Target, a C2 domain-containing protein from commelinids (possibly a single domain of it): MSIHGLILEVRVTGCRKLRDTEFFTRQDPYVVLEYATTKLRTRTCTDGGKNPTFDEKFHIPLVEGLRELTVNVWNSNTLSHDDFIGSGRFVVLTFSHTVNSVIII

Starting minibinder, 74 residues: MARRRRLDVPERERDTFEDADGRRTRVRHRLRVTGDPARGRVTVTFRRRPLDDPDAAFDTELELTYIPADAAAD

Predicted complex (target, then binder):
């Protein structure tokens, strides 16, 4: 019986070319990360517009056999519901034995 | 060579297909692998974008670093 002793450090650098949910002002994007039972969000990039930067780090326990990290991008609104901007899935590389044998899929 | 004890793989592109709700989307990934295996750290830098939807062409950048749990607890 083995326990996976690895932590996934996720750095959310930023986004590019987001669709714009606001007509006269720059949108205020933030990112929600989901992996297994973990759900985390970045701070809001106020006036970030279509090309926000966050540069935030999160530490998530790596789950054996779960290969996807889901990203959802939203626009933060003060007086109404937040707007969904887009989503993406990222493949989490699986390391069957050691870190020194990491190969991209 | 002594200067090659670290990983610094040139950036690569790969296309994958994602199936969701009966729709197949081609996704372009740009990946760069760096790290120091002797220290037990390997980092993969991802950029991705869907190619089949011209309105969804955003390019999100993530860095994923694999760390031993005991090193992260410190």
């Amino acid at each position: 019986m083995s326990i996976h002793g690895l932590i996934l450090e996720v750095r959310v650098t930023g986004c590019r070319k987001l669709r714009d949910t606001e007509f006269f002002t720059r949108q205020d994007p933030y990112v929600v990360l989901e992996y297994a039972t973990t759900k985390l969000r970045t701070r809001t990039c106020t006036d970030g517009g279509k090309n926000p930067t966050f540069d935030e780090k999160f530490h998530i326990p790596l789950v054996e056999g779960l290969r996807e990290l889901t990203v959802n991008v939203w626009n933060s609104n003060t007086l109404s519901h937040d707007d969904f901007i887009g989503s993406g899935r990222f493949v989490v590389l699986t390391f069957s034995h050691t870190v020194n044998s990491v190969i991209i899929i | 060579m002594a200067r090659r004890r670290r990983l610094d793989v040139p950036e690569r592109e790969r296309d994958t297909f994602e199936d969701a709700d009966g729709r197949r989307t081609r996704v372009r990934h740009r990946l760069r692998v760096t790290g120091d295996p002797a220290r037990g750290r390997v980092t993969v830098t991802f950029r991705r974008r869907p190619l089949d939807d011209p309105d969804a062409a955003f390019d999100t950048e993530l860095e994923l670093t694999y760390i031993p749990a005991d090193a992260a607890a410190d």

The site lay along a target strand running from Ile7 to Arg16. The binder's fourth strand paired with it through backbone hydrogen bonds, while side chains from the third and fourth strands covered a hydrophobic surface that included target Leu8, Val10, Val12 and Phe90. All structures and effects on binding described here were computed, not measured.

The first design carried p.Glu63Pro and was expected to be a weaker binder than the start. Binder Glu63, in the fourth strand, had held target Arg11 by backbone hydrogen bonding and a salt bridge. The variant could not be placed reliably, but proline lacks both an amide hydrogen and a charge, so either interaction may have suffered.

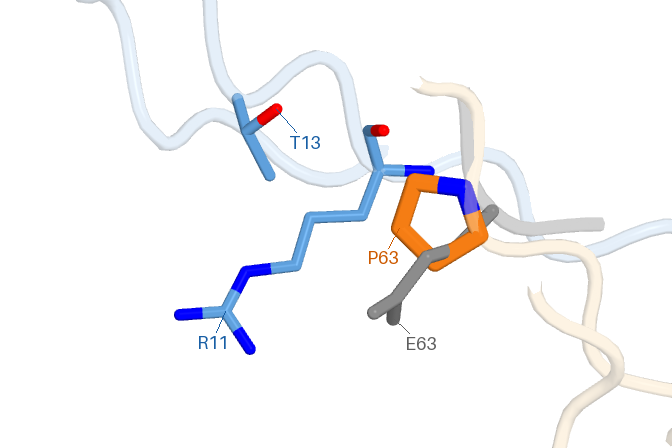
The p.Glu63Pro edit beside target Arg11 and Thr13, with the old side chain gray, the new one orange and target residues blue. Each close-up shows one of several predicted models, with close polar atoms joined by dashes; a bond that most other predictions lack is treated as absent in the text.

Together, p.Glu18Asp and p.Ile67Val were expected to hurt. Binder Glu18, in the first strand, had only grazed target Arg89, whereas binder Ile67 had paired with target Ile7 and rested against Glu9. Both edits shortened a side chain, but their effects could not be separated, and no dependable pose emerged.

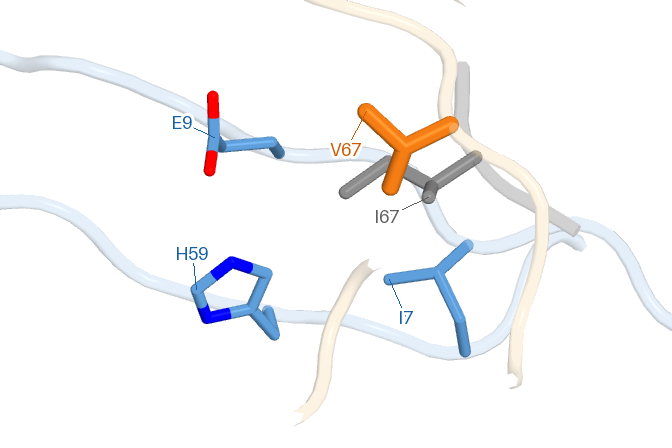
The p.Ile67Val edit near target Ile7, Glu9 and His59.

With p.Thr65Tyr, predicted binding was about unchanged, and the start remained the current lead. Binder Thr65 had bonded to target Glu9 through its backbone, which tyrosine could also do, although the variant's placement was too uncertain to confirm this.

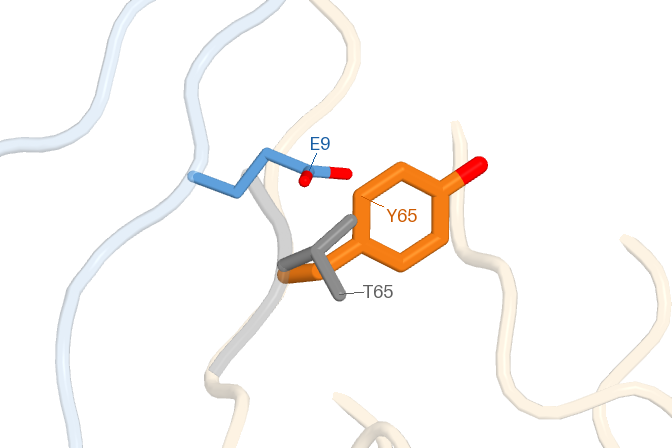
The p.Thr65Tyr edit beside target Glu9.

The design with p.Glu61Thr was expected to be a stronger binder and became the current lead. Like the glutamate, binder Thr61 paired with the backbone of target Thr13 and Gly14 and lay against Thr13. Threonine's β-branched side chain favors strands and may have steadied this pairing. The pose also shifted: binder Asp53 gained a salt bridge to target Arg19 and binder Phe46 reached target Gly88, while the salt bridge from binder Arg41 to target Glu9 was lost, along with contacts to target Leu93.

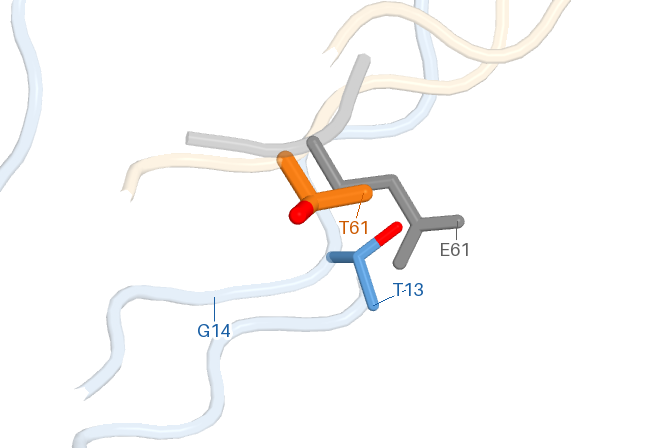
The p.Glu61Thr edit opposite target Thr13 and Gly14.

On this background, p.Glu63Arg was expected to hurt greatly. It replaced the binder's acidic partner for target Arg11 with another positive charge. Repulsion was a plausible cause, though there was no trustworthy pose to show it.

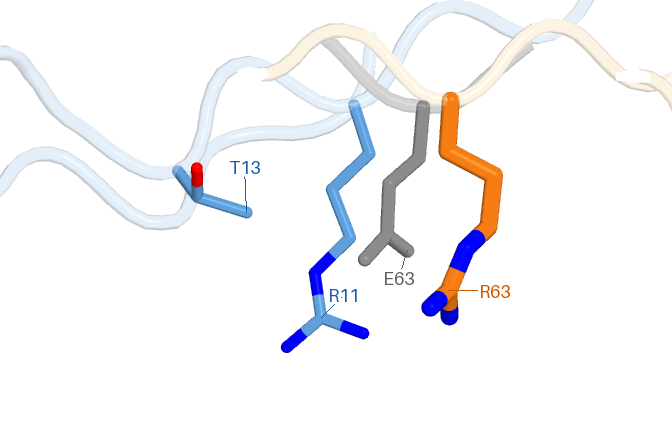
The p.Glu63Arg edit beside target Arg11 and Thr13.

Combining p.Phe58Trp with p.Leu64Tyr was expected to give a much weaker binder. In the fourth strand, Phe58 had nestled among target Leu18, Val73, Ile85 and Gly86, and binder Leu64 had covered target Leu8 and Val10. Larger, more polar side chains may have fitted these nonpolar surfaces poorly, but the complex was uncertain and neither edit could be blamed alone.

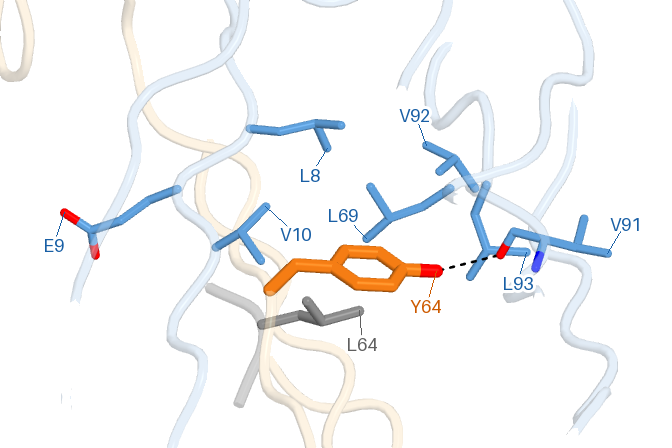
The p.Leu64Tyr edit among target residues including Leu8, Val10 and Leu69.

A much weaker binder was also expected from p.Asp59Leu. Binder Asp59 had paired with the backbone of target Arg16, a contact that did not itself explain the loss, and the variant had no well-defined pose. An acidic side chain may have been useful near that arginine.

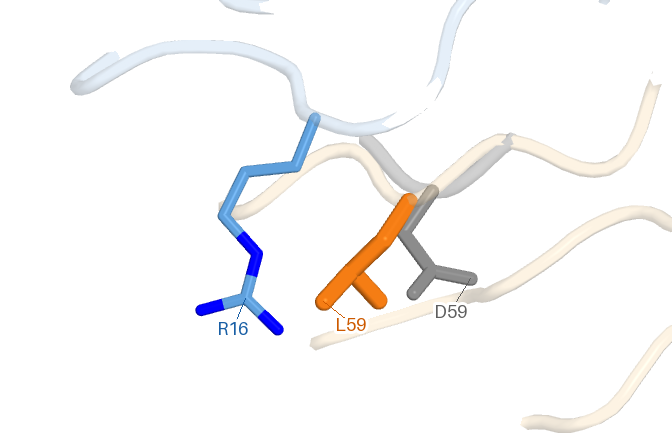
The p.Asp59Leu edit next to target Arg16.

The edit p.Leu7Phe was expected to make little difference and was not kept. Neither side chain at this binder loop position made lasting contact with the target.

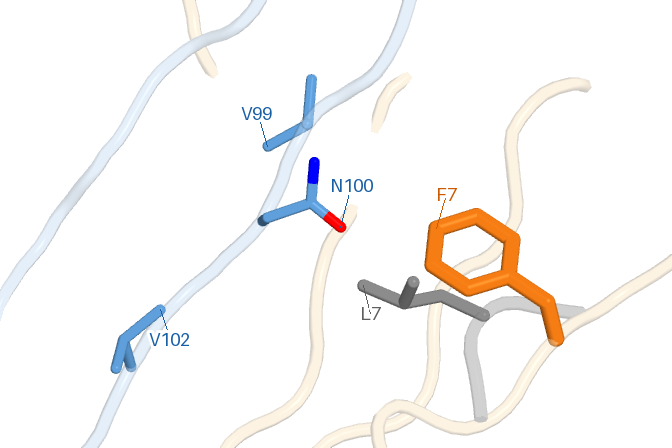
The p.Leu7Phe edit with target Val99, Asn100 and Val102.

The design bearing p.Phe58Tyr was expected to be a weaker binder. It added only a hydroxyl to the ring that had sat against target Leu18, Val73, Ile85 and Gly86. Its new contacts could not be assigned, but the result suggested that this pocket had little tolerance for extra bulk or polarity.

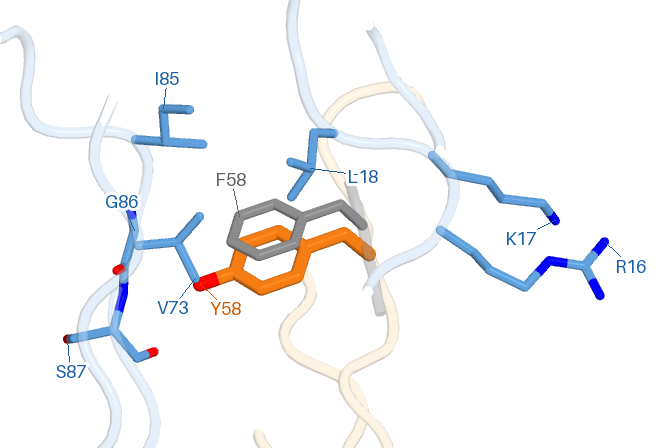
The p.Phe58Tyr edit among target residues including Leu18, Val73, Ile85 and Gly86.

Next, p.Glu63Leu was expected to hurt severely. Leucine can form the same backbone bonds as glutamate but cannot make a salt bridge with target Arg11. No reliable pose resulted, yet the losses with proline, arginine and leucine together pointed to a need for the binder's negative charge here.

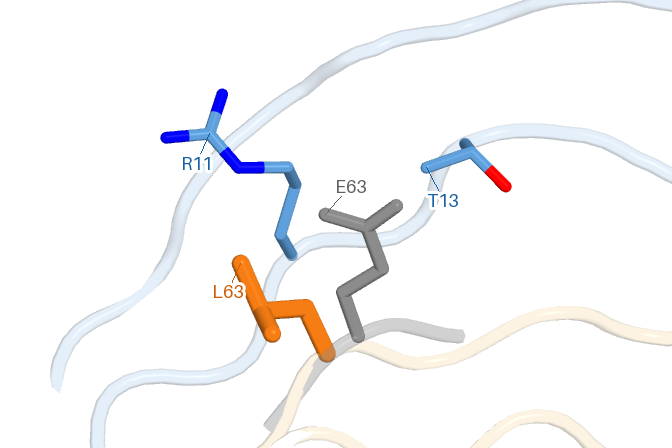
The p.Glu63Leu edit beside target Arg11 and Thr13.

With p.Leu64Pro, the design was expected to be a far weaker binder. Binder Leu64 had lain on target Leu8 and Val10, well within the paired strand. Proline probably distorted that strand and gave up hydrophobic contact, though the variant's position remained unresolved.

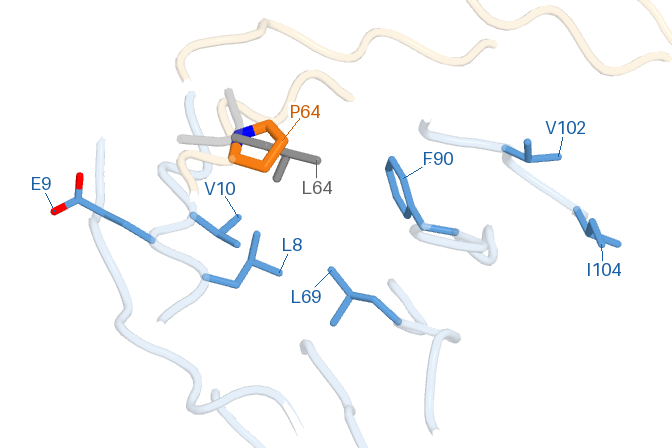
The p.Leu64Pro edit near target residues including Leu8, Val10 and Phe90.

The edit p.Val42Phe was expected to help, and it joined Thr61 in the current lead. Binder Val42, in the third strand, had no persistent target contact in the preceding lead, and the phenylalanine merely brushed target Ser101. So light a contact did not account for the gain.

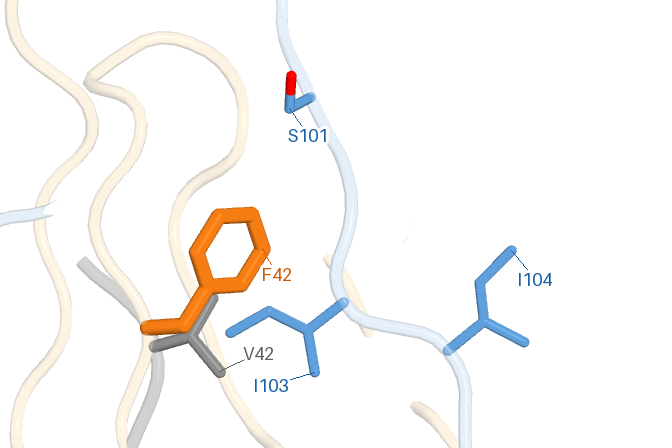
The p.Val42Phe edit with target Ser101, Ile103 and Ile104.

Little change in binding was expected from p.Leu62Val, and the current lead kept its leucine. Binder Leu62 had pressed against target Val10, Val12 and Phe90, which the shorter valine only skimmed. Elsewhere, binder Phe58 gained contact with target Cys15, and binder Arg48 lost contact with target Ser87. Valine's preference for strands may have offset its looser fit.

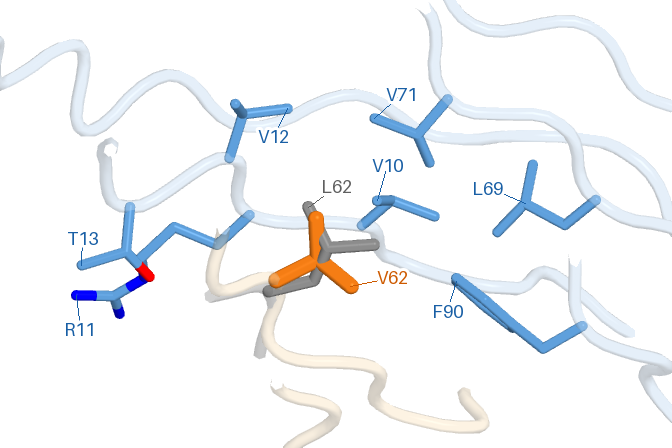
The p.Leu62Val edit facing target residues including Val10, Val12 and Phe90.

The design combining p.Phe46Ile and p.Tyr66His was expected to be a stronger binder, and both edits were carried forward. In the binder's third strand, Ile46 retained the phenylalanine's contacts with target Gly88 and Phe90 but not Val71. Binder His66 lay against target Val102, whereas the tyrosine had reached target Leu8, Leu62 and Ser101. The binder's first strand also made new contacts, Arg14 with target Glu68 and Val91, and Thr16 with target Arg89. This comparison alone could not apportion the credit.

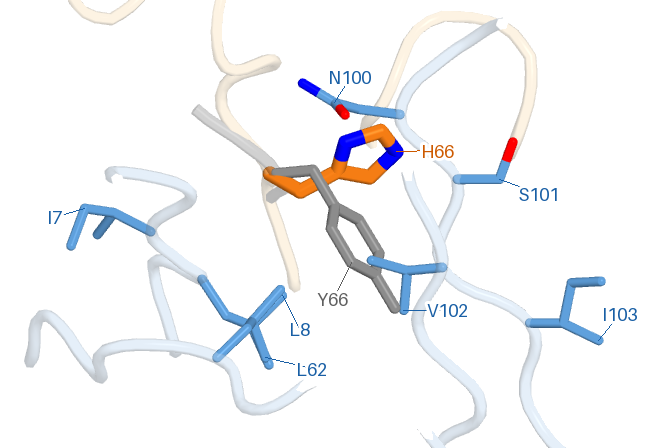
The p.Tyr66His edit among target residues including Leu8, Leu62, Ser101 and Val102.

The pair p.Asp59Gly and p.Pro68Asp was expected to hurt greatly. In the current lead, Asp59 had both backbone pairing and a salt bridge with target Arg16, while the binder's loop residue Pro68 had scarcely met target Leu6. Glycine removed the charge and may have loosened the strand, but the variant lacked a credible pose, and the loop edit could also have contributed.

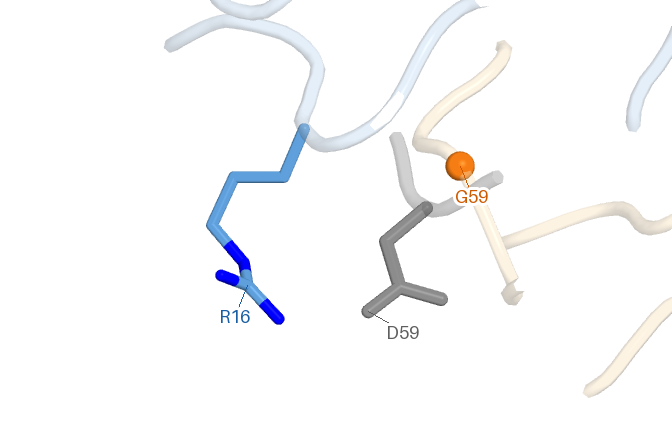
The p.Asp59Gly edit beside target Arg16, with the variant laid onto the earlier design's pose.

A design with p.His29Asp and p.His66Tyr was expected to be a weaker binder. Binder His29, in the second strand, had lain against target Gly88 and Arg89 and hydrogen-bonded to the latter's backbone; the aspartate touched target Ile105 instead. At binder position 66, tyrosine exchanged target Val102 for Leu8, Leu62, Val92 and Thr94. Binder Leu31, Val33 and Arg48 gained contacts, while those recently acquired by Arg14 and Thr16 disappeared.

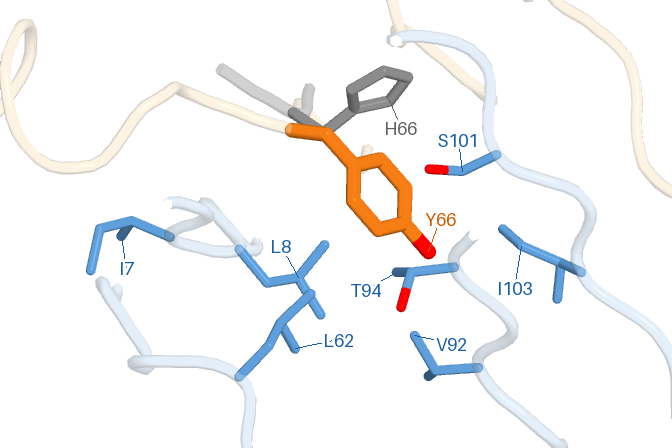
The p.His66Tyr edit among target residues including Leu8, Leu62, Val92 and Thr94.

On its own, p.His66Tyr was expected to help, and this design became the current lead. In place of the histidine's contact with target Val102, the larger ring met target Leu6, Leu8, Leu62, Asn100 and Ser101, probably covering the leucine cluster better. Binder Glu18 and His29 engaged target Ser87, although the same Arg14 and Thr16 contacts were lost again. The result implicated p.His29Asp in the preceding loss. It also credited p.Phe46Ile with the earlier joint gain, since that edit was now the only difference from the design that had introduced Phe42.

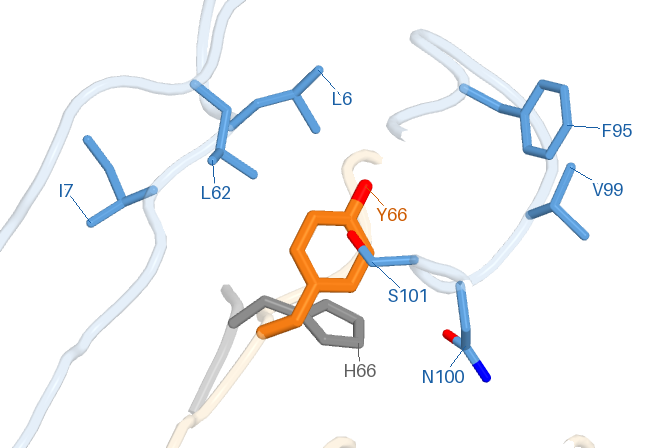
The p.His66Tyr edit among target residues including Leu6, Leu62, Asn100 and Ser101.

This design was the best overall. It carried p.Val42Phe, p.Phe46Ile and p.Glu61Thr, had a confidently predicted interface, and was expected to be a much stronger binder than the start.

Final sequence: MARRRRLDVPERERDTFEDADGRRTRVRHRLRVTGDPARGRFTVTIRRRPLDDPDAAFDTTLELTYIPADAAAD

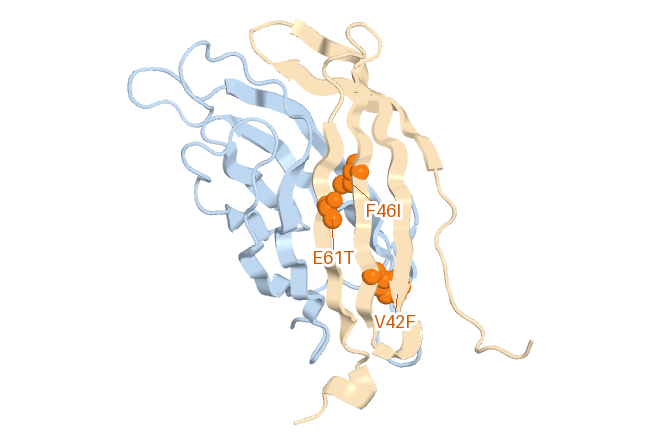
The final complex, with the target pale blue, the binder pale orange and side chains that differ from the start as orange spheres.

For this target, the predictions favored a regular binder strand, from position 59 to 65, paired with the target backbone between Glu9 and Arg16. Along one face they preferred Asp59 near target Arg16, strand-forming Thr61 against target Thr13, and acidic Glu63 opposite target Arg11. The other face carried the hydrophobic packing: Phe58 in the pocket by target Leu18, an aliphatic residue at binder position 62 and Leu64 over target Val10 and its neighbors, and Tyr66 on the target's leucine cluster. Beyond that strand, they favored binder Ile46 against target Phe90, binder His29 near target Ser87, and binder Phe42, for reasons the contacts left unclear. They disfavored proline within the paired strand, loss of the acid at binder position 59 or 63, a hydroxyl on the ring at 58, and aspartate at 29.